Scientist: A proline in a target loop, flanked by hydrophobic side chains, marks this site on an HTH gntR-type domain-containing protein from Oscillospiraceae.

The target is: MFSVDFMARQPLYEQIYLSAVNLISHGVLAPNEKLPPIRSVASELGINPNTVTKAYQMLEKDGYIYSTVGRGSFVSPNVDKFEERKKNALREVEKSIGTAIECGAGRKEITEILDKALMNGGLL

The starting minibinder is: SDRLAEVRRLRPQLTEAEAVFINGRKVNIMLLVLIREALRRIEAGPEDVTEAEVARYRRIPAYVPRQERLRQ

Co-folded model of the target and the binder:
């Protein structure tokens, strides 16, 4: 009975940020590969370029990308940082599963949540 | 060359990937941007697509079928 109707809206810059992190973490965007120019993303999504700029600035602050003047933004080659973030995320999942079990959740309920997350969380 | 042939094979795969994301419950908005840029690049001049670009475009269809595997 874990039907999660999670309709929380995230700010667009956060959606862009998380979307890019997913592609980098799964290797769709390889190290040192160029990200789409900010204006191209803004045009394709029909949004203010400043929103895309904010997302790219956050990606750079968190070490996912680096930027060079006149050349654009590129995927950081720092693989260890991506693995650390993955490890931390998995620890949070483990904690949440433990809490759910303490509250009476069974294997079936937890597995249904995982299956739903996999269908949605592929950022599809 | 083999590169051009691969670009021509990738085009329908990228078109299908776009359709899957448009019809899916959630859309990875940056992936959709990448797919659409790839399709525009190929349509503008498939002979001009570089090896680096082909390598990236190849990874997109490989990523997309994950959703279909999870349905099984």
């Amino acid at each position: 009975m874990f039907s999660v109707d999670f309709m929380a809206r995230q700010p667009l810059y956060e959606q862009i940020y998380l979307s890019a992190v997913n592609l980098i973490s799964h290797g769709v965007l390889a190290p040192n590969e160029k990200l789409p120019p900010i204006r191209s993303v803004a045009s394709e999504l029909g949004i203010n370029p400043n929103t895309v700029t904010k997302a790219y600035q956050m990606l750079e602050k968190d070490g996912y990308i680096y930027s060079t003047v006149g050349r654009g933004s590129f995927v950081s080659p720092n693989v260890d940082k991506f693995e650390e973030r993955k490890k931390n995320a998995l620890r949070e999942v483990e904690k949440s599963i433990g809490t759910a079990i303490e509250c009476g959740a069974g294997r079936k309920e937890i597995t249904e949540i995982l299956d739903k997350a996999l269908m949605n969380g592929g950022l599809l | 060359s083999d590169r051009l042939a691969e670009v021509r094979r990738l085009r329908p795969q990228l078109t299908e990937a776009e359709a899957v994301f448009i019809n899916g419950r959630k859309v990875n908005i940056m992936l959709l941007v990448l797919i659409r840029e790839a399709l525009r690049r190929i349509e503008a001049g498939p002979e001009d697509v570089t090896e680096a670009e082909v390598a990236r475009y190849r990874r997109i269809p490989a990523y997309v079928p994950r959703q279909e595997r999870l349905r099984q």

Colleague: That proline, P36, lies against the binder's second helix. Every structure and binding outcome here is computed, not measured.

Scientist: Replacements are always in the binder, beginning with I29->A + R40->K + R59->E. I29 touches target Q15, I16 and L45, while R40 and R59 form salt bridges with target E44 and E33. What happens?

Colleague: Computed binding goes down, and no reliable pose emerges. Alanine offers less packing, and glutamate would likely repel E33.

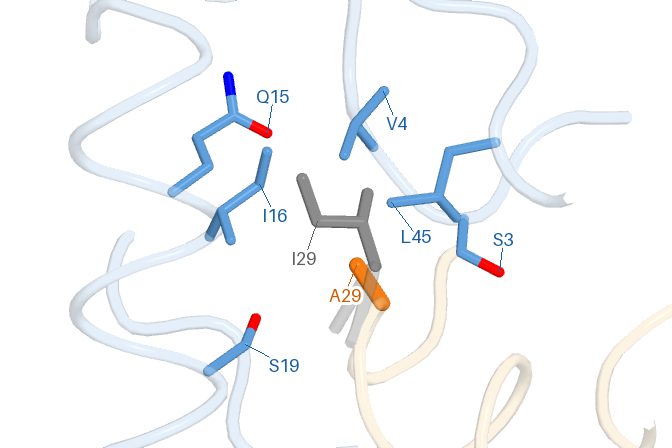
Binder I29->A near target Q15, I16 and L45, with the old side chain gray, the new orange and target residues blue. In every panel, a dashed line is a polar contact in that particular model; the text goes by what most predictions agree on, which may be fewer bonds.

Scientist: What about R25->P + M30->F + E37->L? R25 has no steady contact, M30 sits among target I16, S19, A20, P36 and V41, and E37 touches P36.

Colleague: A predicted gain, making this the baseline. F30 adds target L23, L29 and Y56, and L37 adds target S40 and E44. The ring probably fills the hydrophobic pocket better, though its contribution isn't isolated.

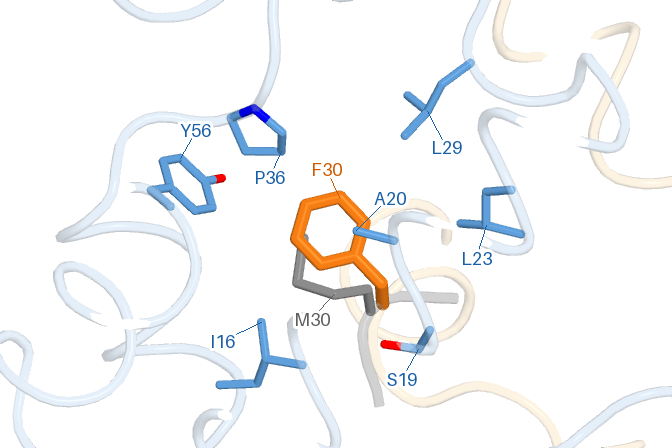
Binder M30->F among target I16, A20, L23, L29 and Y56.

Scientist: Then N28->Q + F30->L + L31->V? N28 hydrogen-bonds to target N22 and the S19 backbone, F30 occupies that pocket, and L31 touches target L23.

Colleague: The design is far less likely to bind, by the model, and its placement is uncertain. Glutamine may overshoot those hydrogen bonds while the smaller side chains leave gaps.

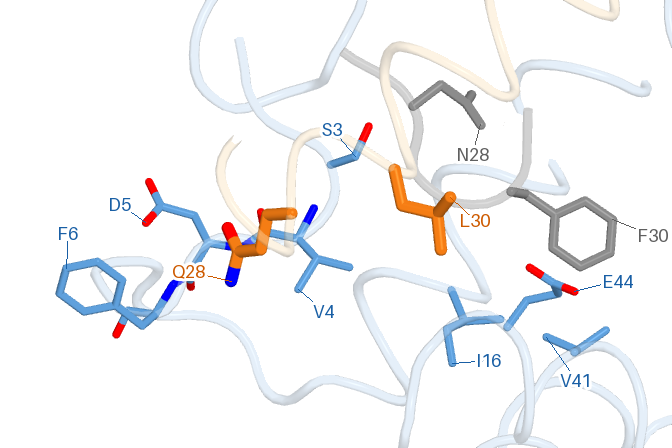
Binder F30->L + N28->Q, overlaid on the earlier pose, with target I16, V41 and E44.

Scientist: And L31->K + R36->I + R59->K? L31 meets target L23, R36 grazes target E44, and R59 bonds to target E33 and the G27 and V28 backbone.

Colleague: A large predicted loss, without a dependable pose. Lysine may suit L23 poorly, and it cannot reproduce arginine's spread of hydrogen bonds.

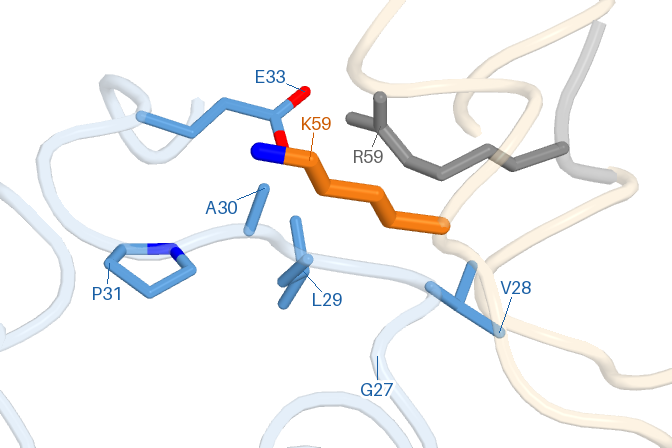
Binder R59->K, overlaid on the earlier pose, near target G27, V28 and E33.

Scientist: Consider I29->A + V33->A + L34->I. On the target, I29 touches Q15 and I16, V33 touches V41, E44 and L45, and L34 touches L29 and P36.

Colleague: The modelled interaction gets much weaker, with no clear placement. Trimming and reshaping the helix's hydrophobic face probably spoils its fit.

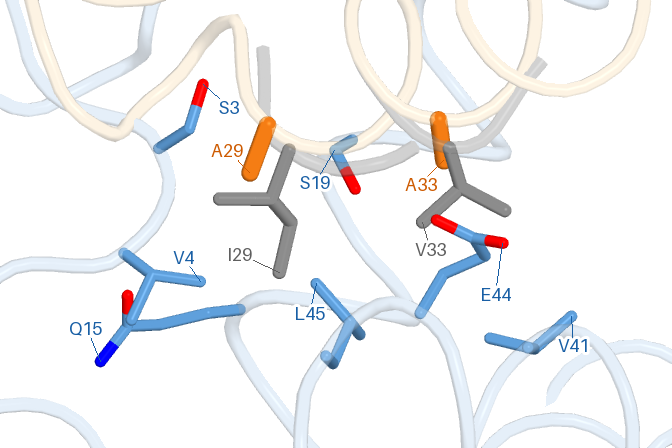
Binder I29->A + V33->A, overlaid on the earlier pose, near target Q15, V41 and L45.

Scientist: How does I29->H + V33->N + Y63->L fare? I29 and V33 pack as before; Y63 hydrogen-bonds to target N22 and lies against target L23, H26 and V28.

Colleague: It is predicted to bind far worse, and the pose is unresolved. Polar groups on that face may be costly to bury, and leucine lacks tyrosine's hydroxyl.

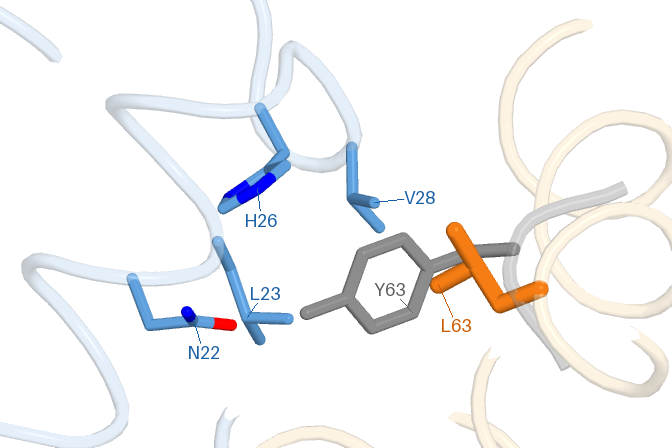
Binder Y63->L, overlaid on the earlier pose, near target N22, L23, H26 and V28.

Scientist: Take K26->Y + L34->M + Y63->T. K26 has no steady partner, L34 rests on target L29 and P36, and Y63 reaches target N22.

Colleague: Computed binding drops sharply, leaving no trustworthy pose. Threonine has a hydroxyl but is probably too short to stand in for tyrosine; the other replacements may contribute.

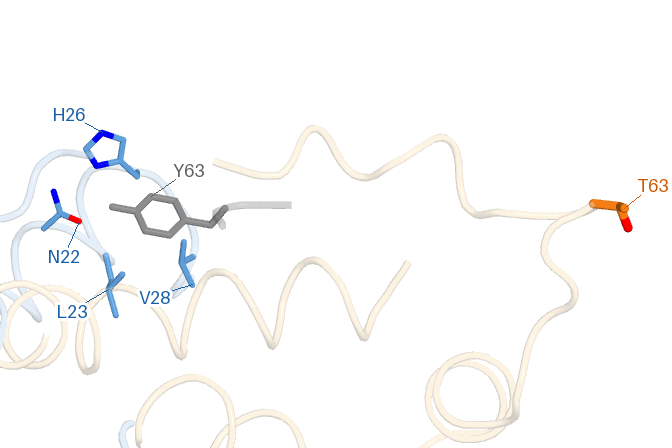
Binder Y63->T, overlaid on the earlier pose, near target N22, H26 and V28.

Scientist: What of R56->L + Q67->L? R56 packs against target E33 and forms a salt bridge with it; Q67 has no steady contact.

Colleague: The design is predicted to bind better and becomes the baseline. L56 keeps the packing, and binder K26 now contacts target M119, though R59 loses its bond to target G27. The lost salt bridge seems dispensable, perhaps because R59 still pairs with E33.

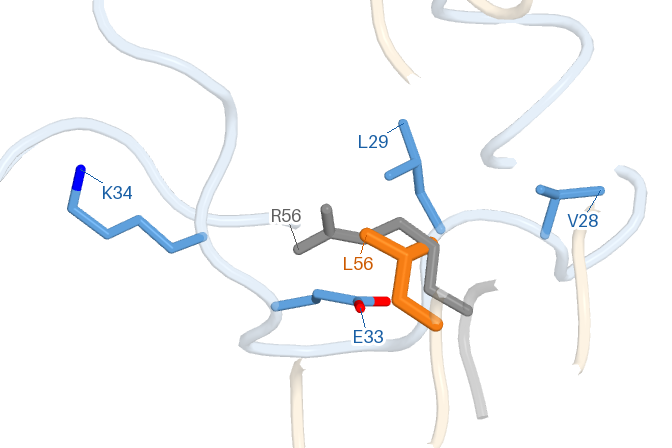
Binder R56->L near target V28, E33 and K34.

Scientist: Now F30->L + L34->F + R40->K? F30 fills the pocket, L34 meets target L29 and P36, and R40 packs and pairs with target E44.

Colleague: The modelled interaction gets weaker. The pose shifts, and L30 retains only target A20, L23 and V41. F34 adds target L23 and K40 keeps the salt bridge, but a ring at 34 apparently cannot substitute for one at 30.

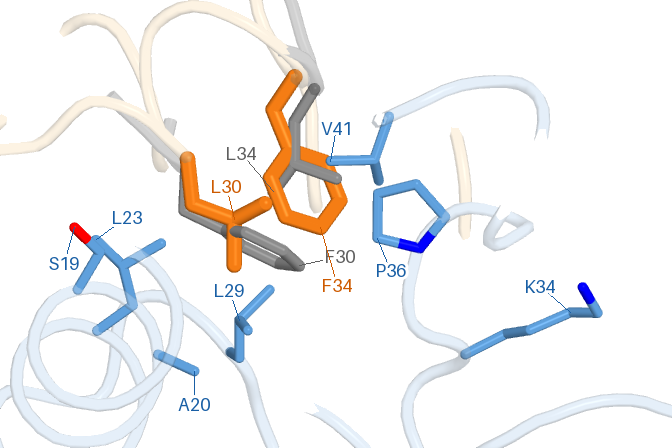
Binder F30->L + L34->F near target A20, L23, P36 and V41.

Scientist: And E18->L + R41->K + P61->V, where none of the old residues steadily touches the target?

Colleague: Computed binding goes up, so all are carried forward. The new residues make no steady contact either, but binder R36 gains a salt bridge with target E44. Replacing a helical proline might steady the binder, though that is conjecture.

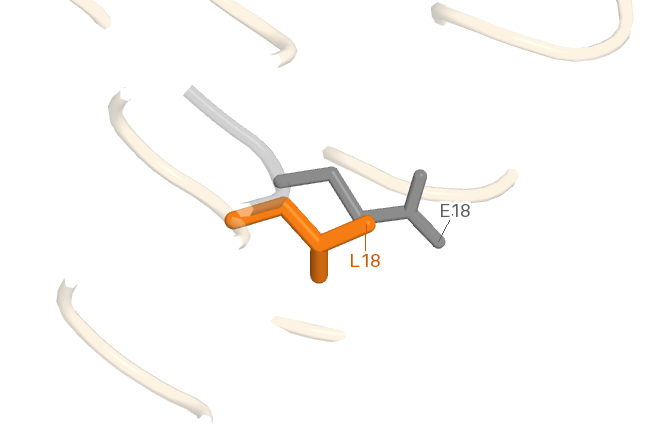
Binder E18->L, with no target residue close enough to draw.

Scientist: What about G24->M + D48->G, both in loops without steady target contacts?

Colleague: Predicted binding is about the same, and the baseline stays. M24 reaches target L123, a peripheral contact that seems to add little.

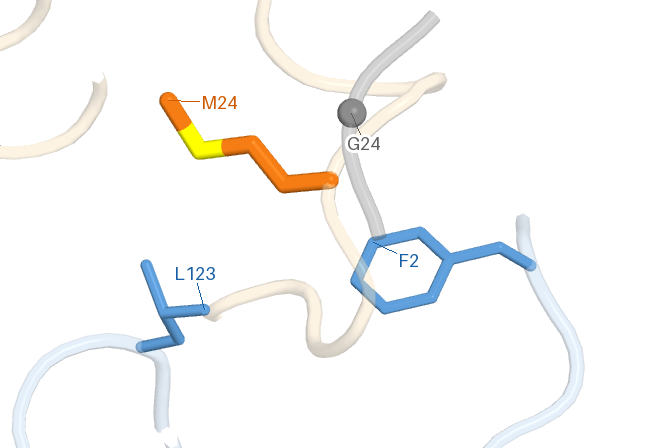
Binder G24->M near target F2 and L123.

Scientist: Next is I29->L + R36->K + L56->A. I29 touches target Q15 and I16, R36 pairs with target E44, and L56 packs against target E33.

Colleague: This one is less likely to bind, by the model. Binder L29 keeps only Q15, K36 touches E44 without a salt bridge, and A56 hardly reaches E33. These small losses plausibly add up.

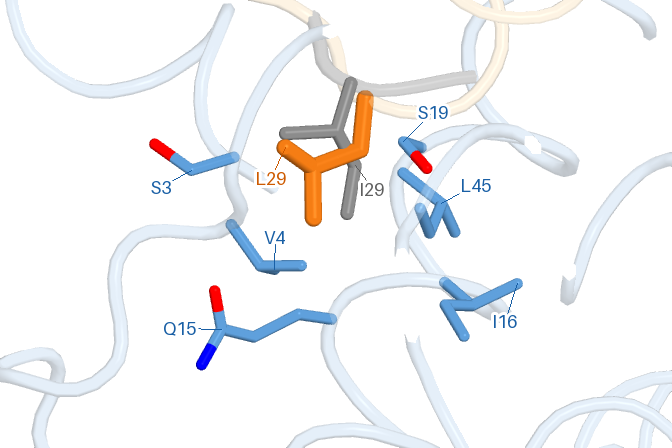
Binder I29->L near target Q15, I16 and L45.

Scientist: And I22->A + V27->P + I29->L? I22 has no steady contact, V27 brushes target L124, and I29 meets target Q15 and I16.

Colleague: Computed binding holds roughly level, so the baseline stands. Binder L29 lightly touches target L12, Q15, I16, S19 and L45, while R36 loses its salt bridge. Leucine seems tolerable here, so it may not explain the previous loss.

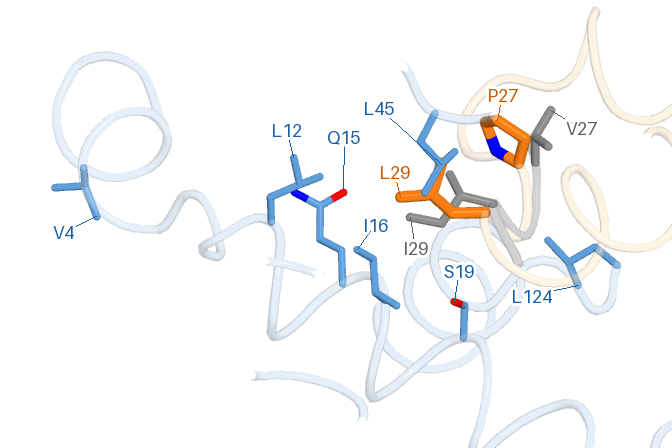
Binder I29->L + V27->P near target Q15, I16, L45 and L124.

Scientist: How about V27->I + L34->E + L56->F? V27 skims target L124, L34 covers target L29 and P36, and L56 meets target E33.

Colleague: A steep predicted loss, with no credible pose. A negative charge against that hydrophobic patch is the likeliest cause.

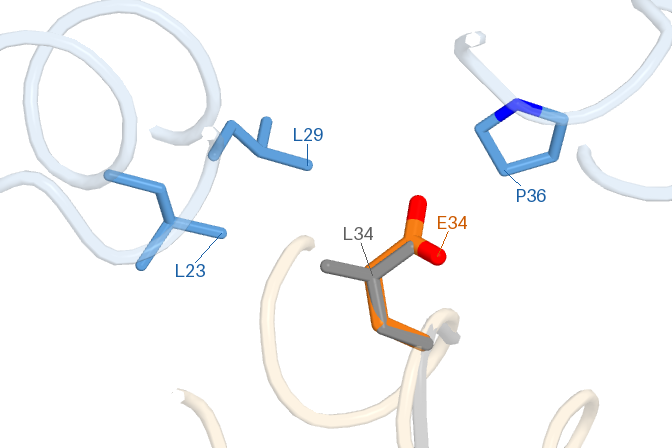
Binder L34->E, overlaid on the earlier pose, near target L23, L29 and P36.

Scientist: Then K26->R + V33->A + R59->Q? K26 now bonds to the target's N120 backbone, V33 touches target V41, E44 and L45, and R59 binds target V28 and E33.

Colleague: It is predicted to bind worse. R26 touches N120 and target L123 without that bond, A33 keeps only L45, and Q59 merely packs against V28. Thinner packing and lost polar bonds probably both matter.

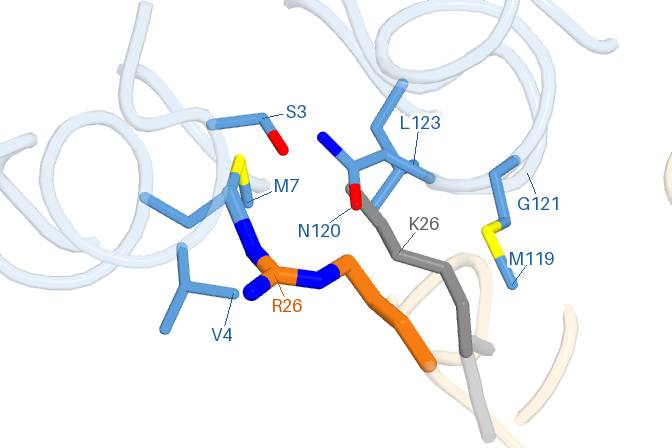
Binder K26->R near target M119, N120 and L123.

Scientist: What follows from N28->F + F30->A + L31->V? N28 bonds to target S19 and N22, F30 fills the pocket, and L31 touches target L23.

Colleague: Computed binding falls a long way, and no pose is convincing. Alanine would leave the pocket largely empty, and phenylalanine cannot make asparagine's side-chain hydrogen bonds.

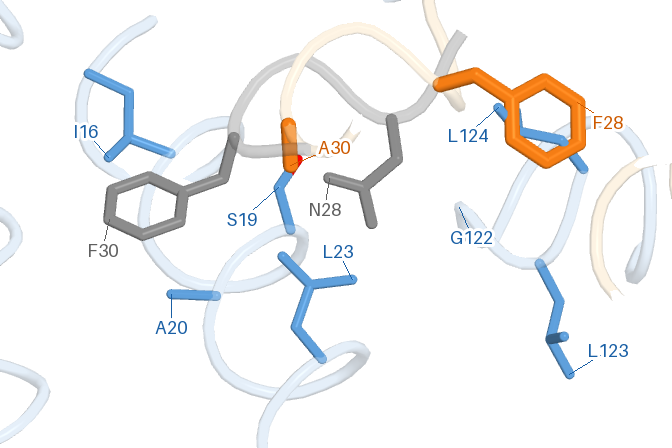
Binder F30->A + N28->F, overlaid on the earlier pose, near target I16, S19, A20 and L23.

Scientist: And G24->M + P65->A + R71->S? Only R71 has a steady contact, with target L124.

Colleague: The modelled interaction gets stronger, giving a new baseline. None of the new residues steadily touches the target, and binder R36 loses its salt bridge, so contacts don't explain it. Alanine may suit the third helix better than proline.

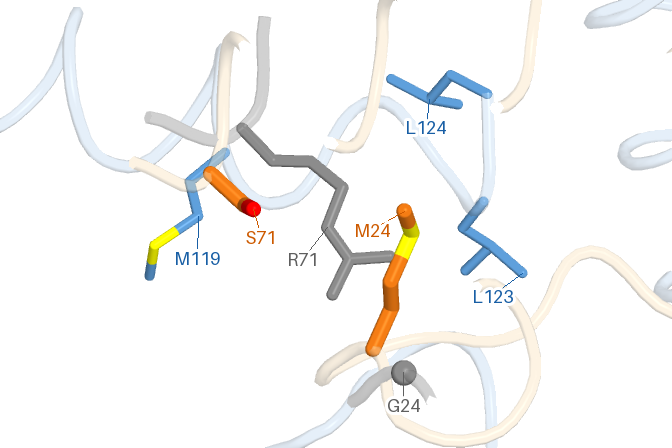
Binder R71->S + G24->M near target M119, L123 and L124.

Scientist: What about N28->T + R40->K? N28 bonds to target S19 and N22 and touches target L23; R40 pairs with target E44.

Colleague: A predicted loss. T28 only grazes S19, while K40 keeps both packing and salt bridge. That points to the missing asparagine bonds, although lysine at 40 appears only in designs that lose ground.

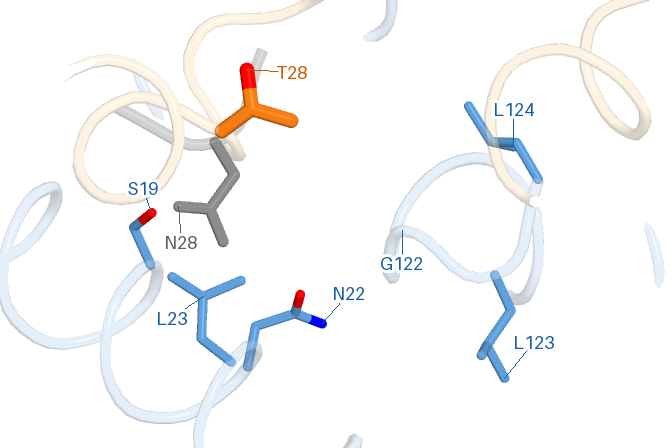
Binder N28->T near target S19, N22 and L23.

Scientist: Which design comes out best overall?

Colleague: The baseline that introduces G24->M + P65->A + R71->S. It has a confident modelled interface and is predicted to bind far better than the start.

Its sequence is: SDRLAEVRRLRPQLTEALAVFINMPKVNIFLLVLIRLALRKIEAGPEDVTEAEVALYRRIVAYVARLERLSQ

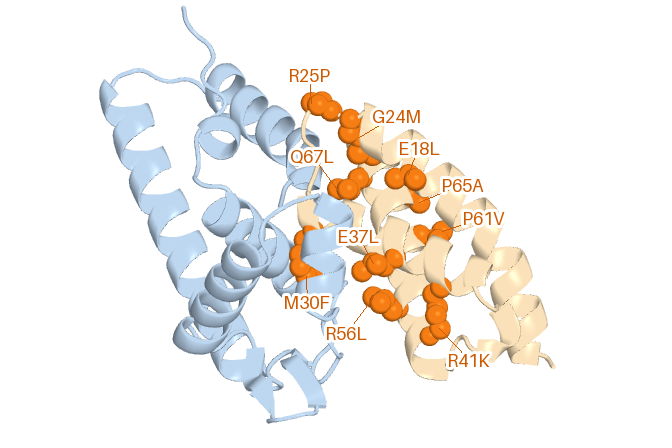
The final complex, with the target pale blue, the binder pale orange and side chains differing from the start as orange spheres.

Scientist: So what does this target want from a binder?

Colleague: The predictions favor a hydrophobic helix face built around F30, whose ring sits in the pocket lined by target I16, A20, L23, L29, P36, V41 and Y56. Aliphatic side chains surround it at binder positions 29, 31, 33, 34 and 37, with leucine also at 56.

At the rim, they favor binder N28 bonding to target S19 and N22, Y63 reaching N22, R59 pairing with target E33, and R40 with target E44. Helices with fewer prolines may help too.

They disfavor shrinking F30 or V33, putting polar or charged groups on the hydrophobic face, and replacing N28, R59 or Y63. Because replacements come in groups, each single-position preference remains an inference.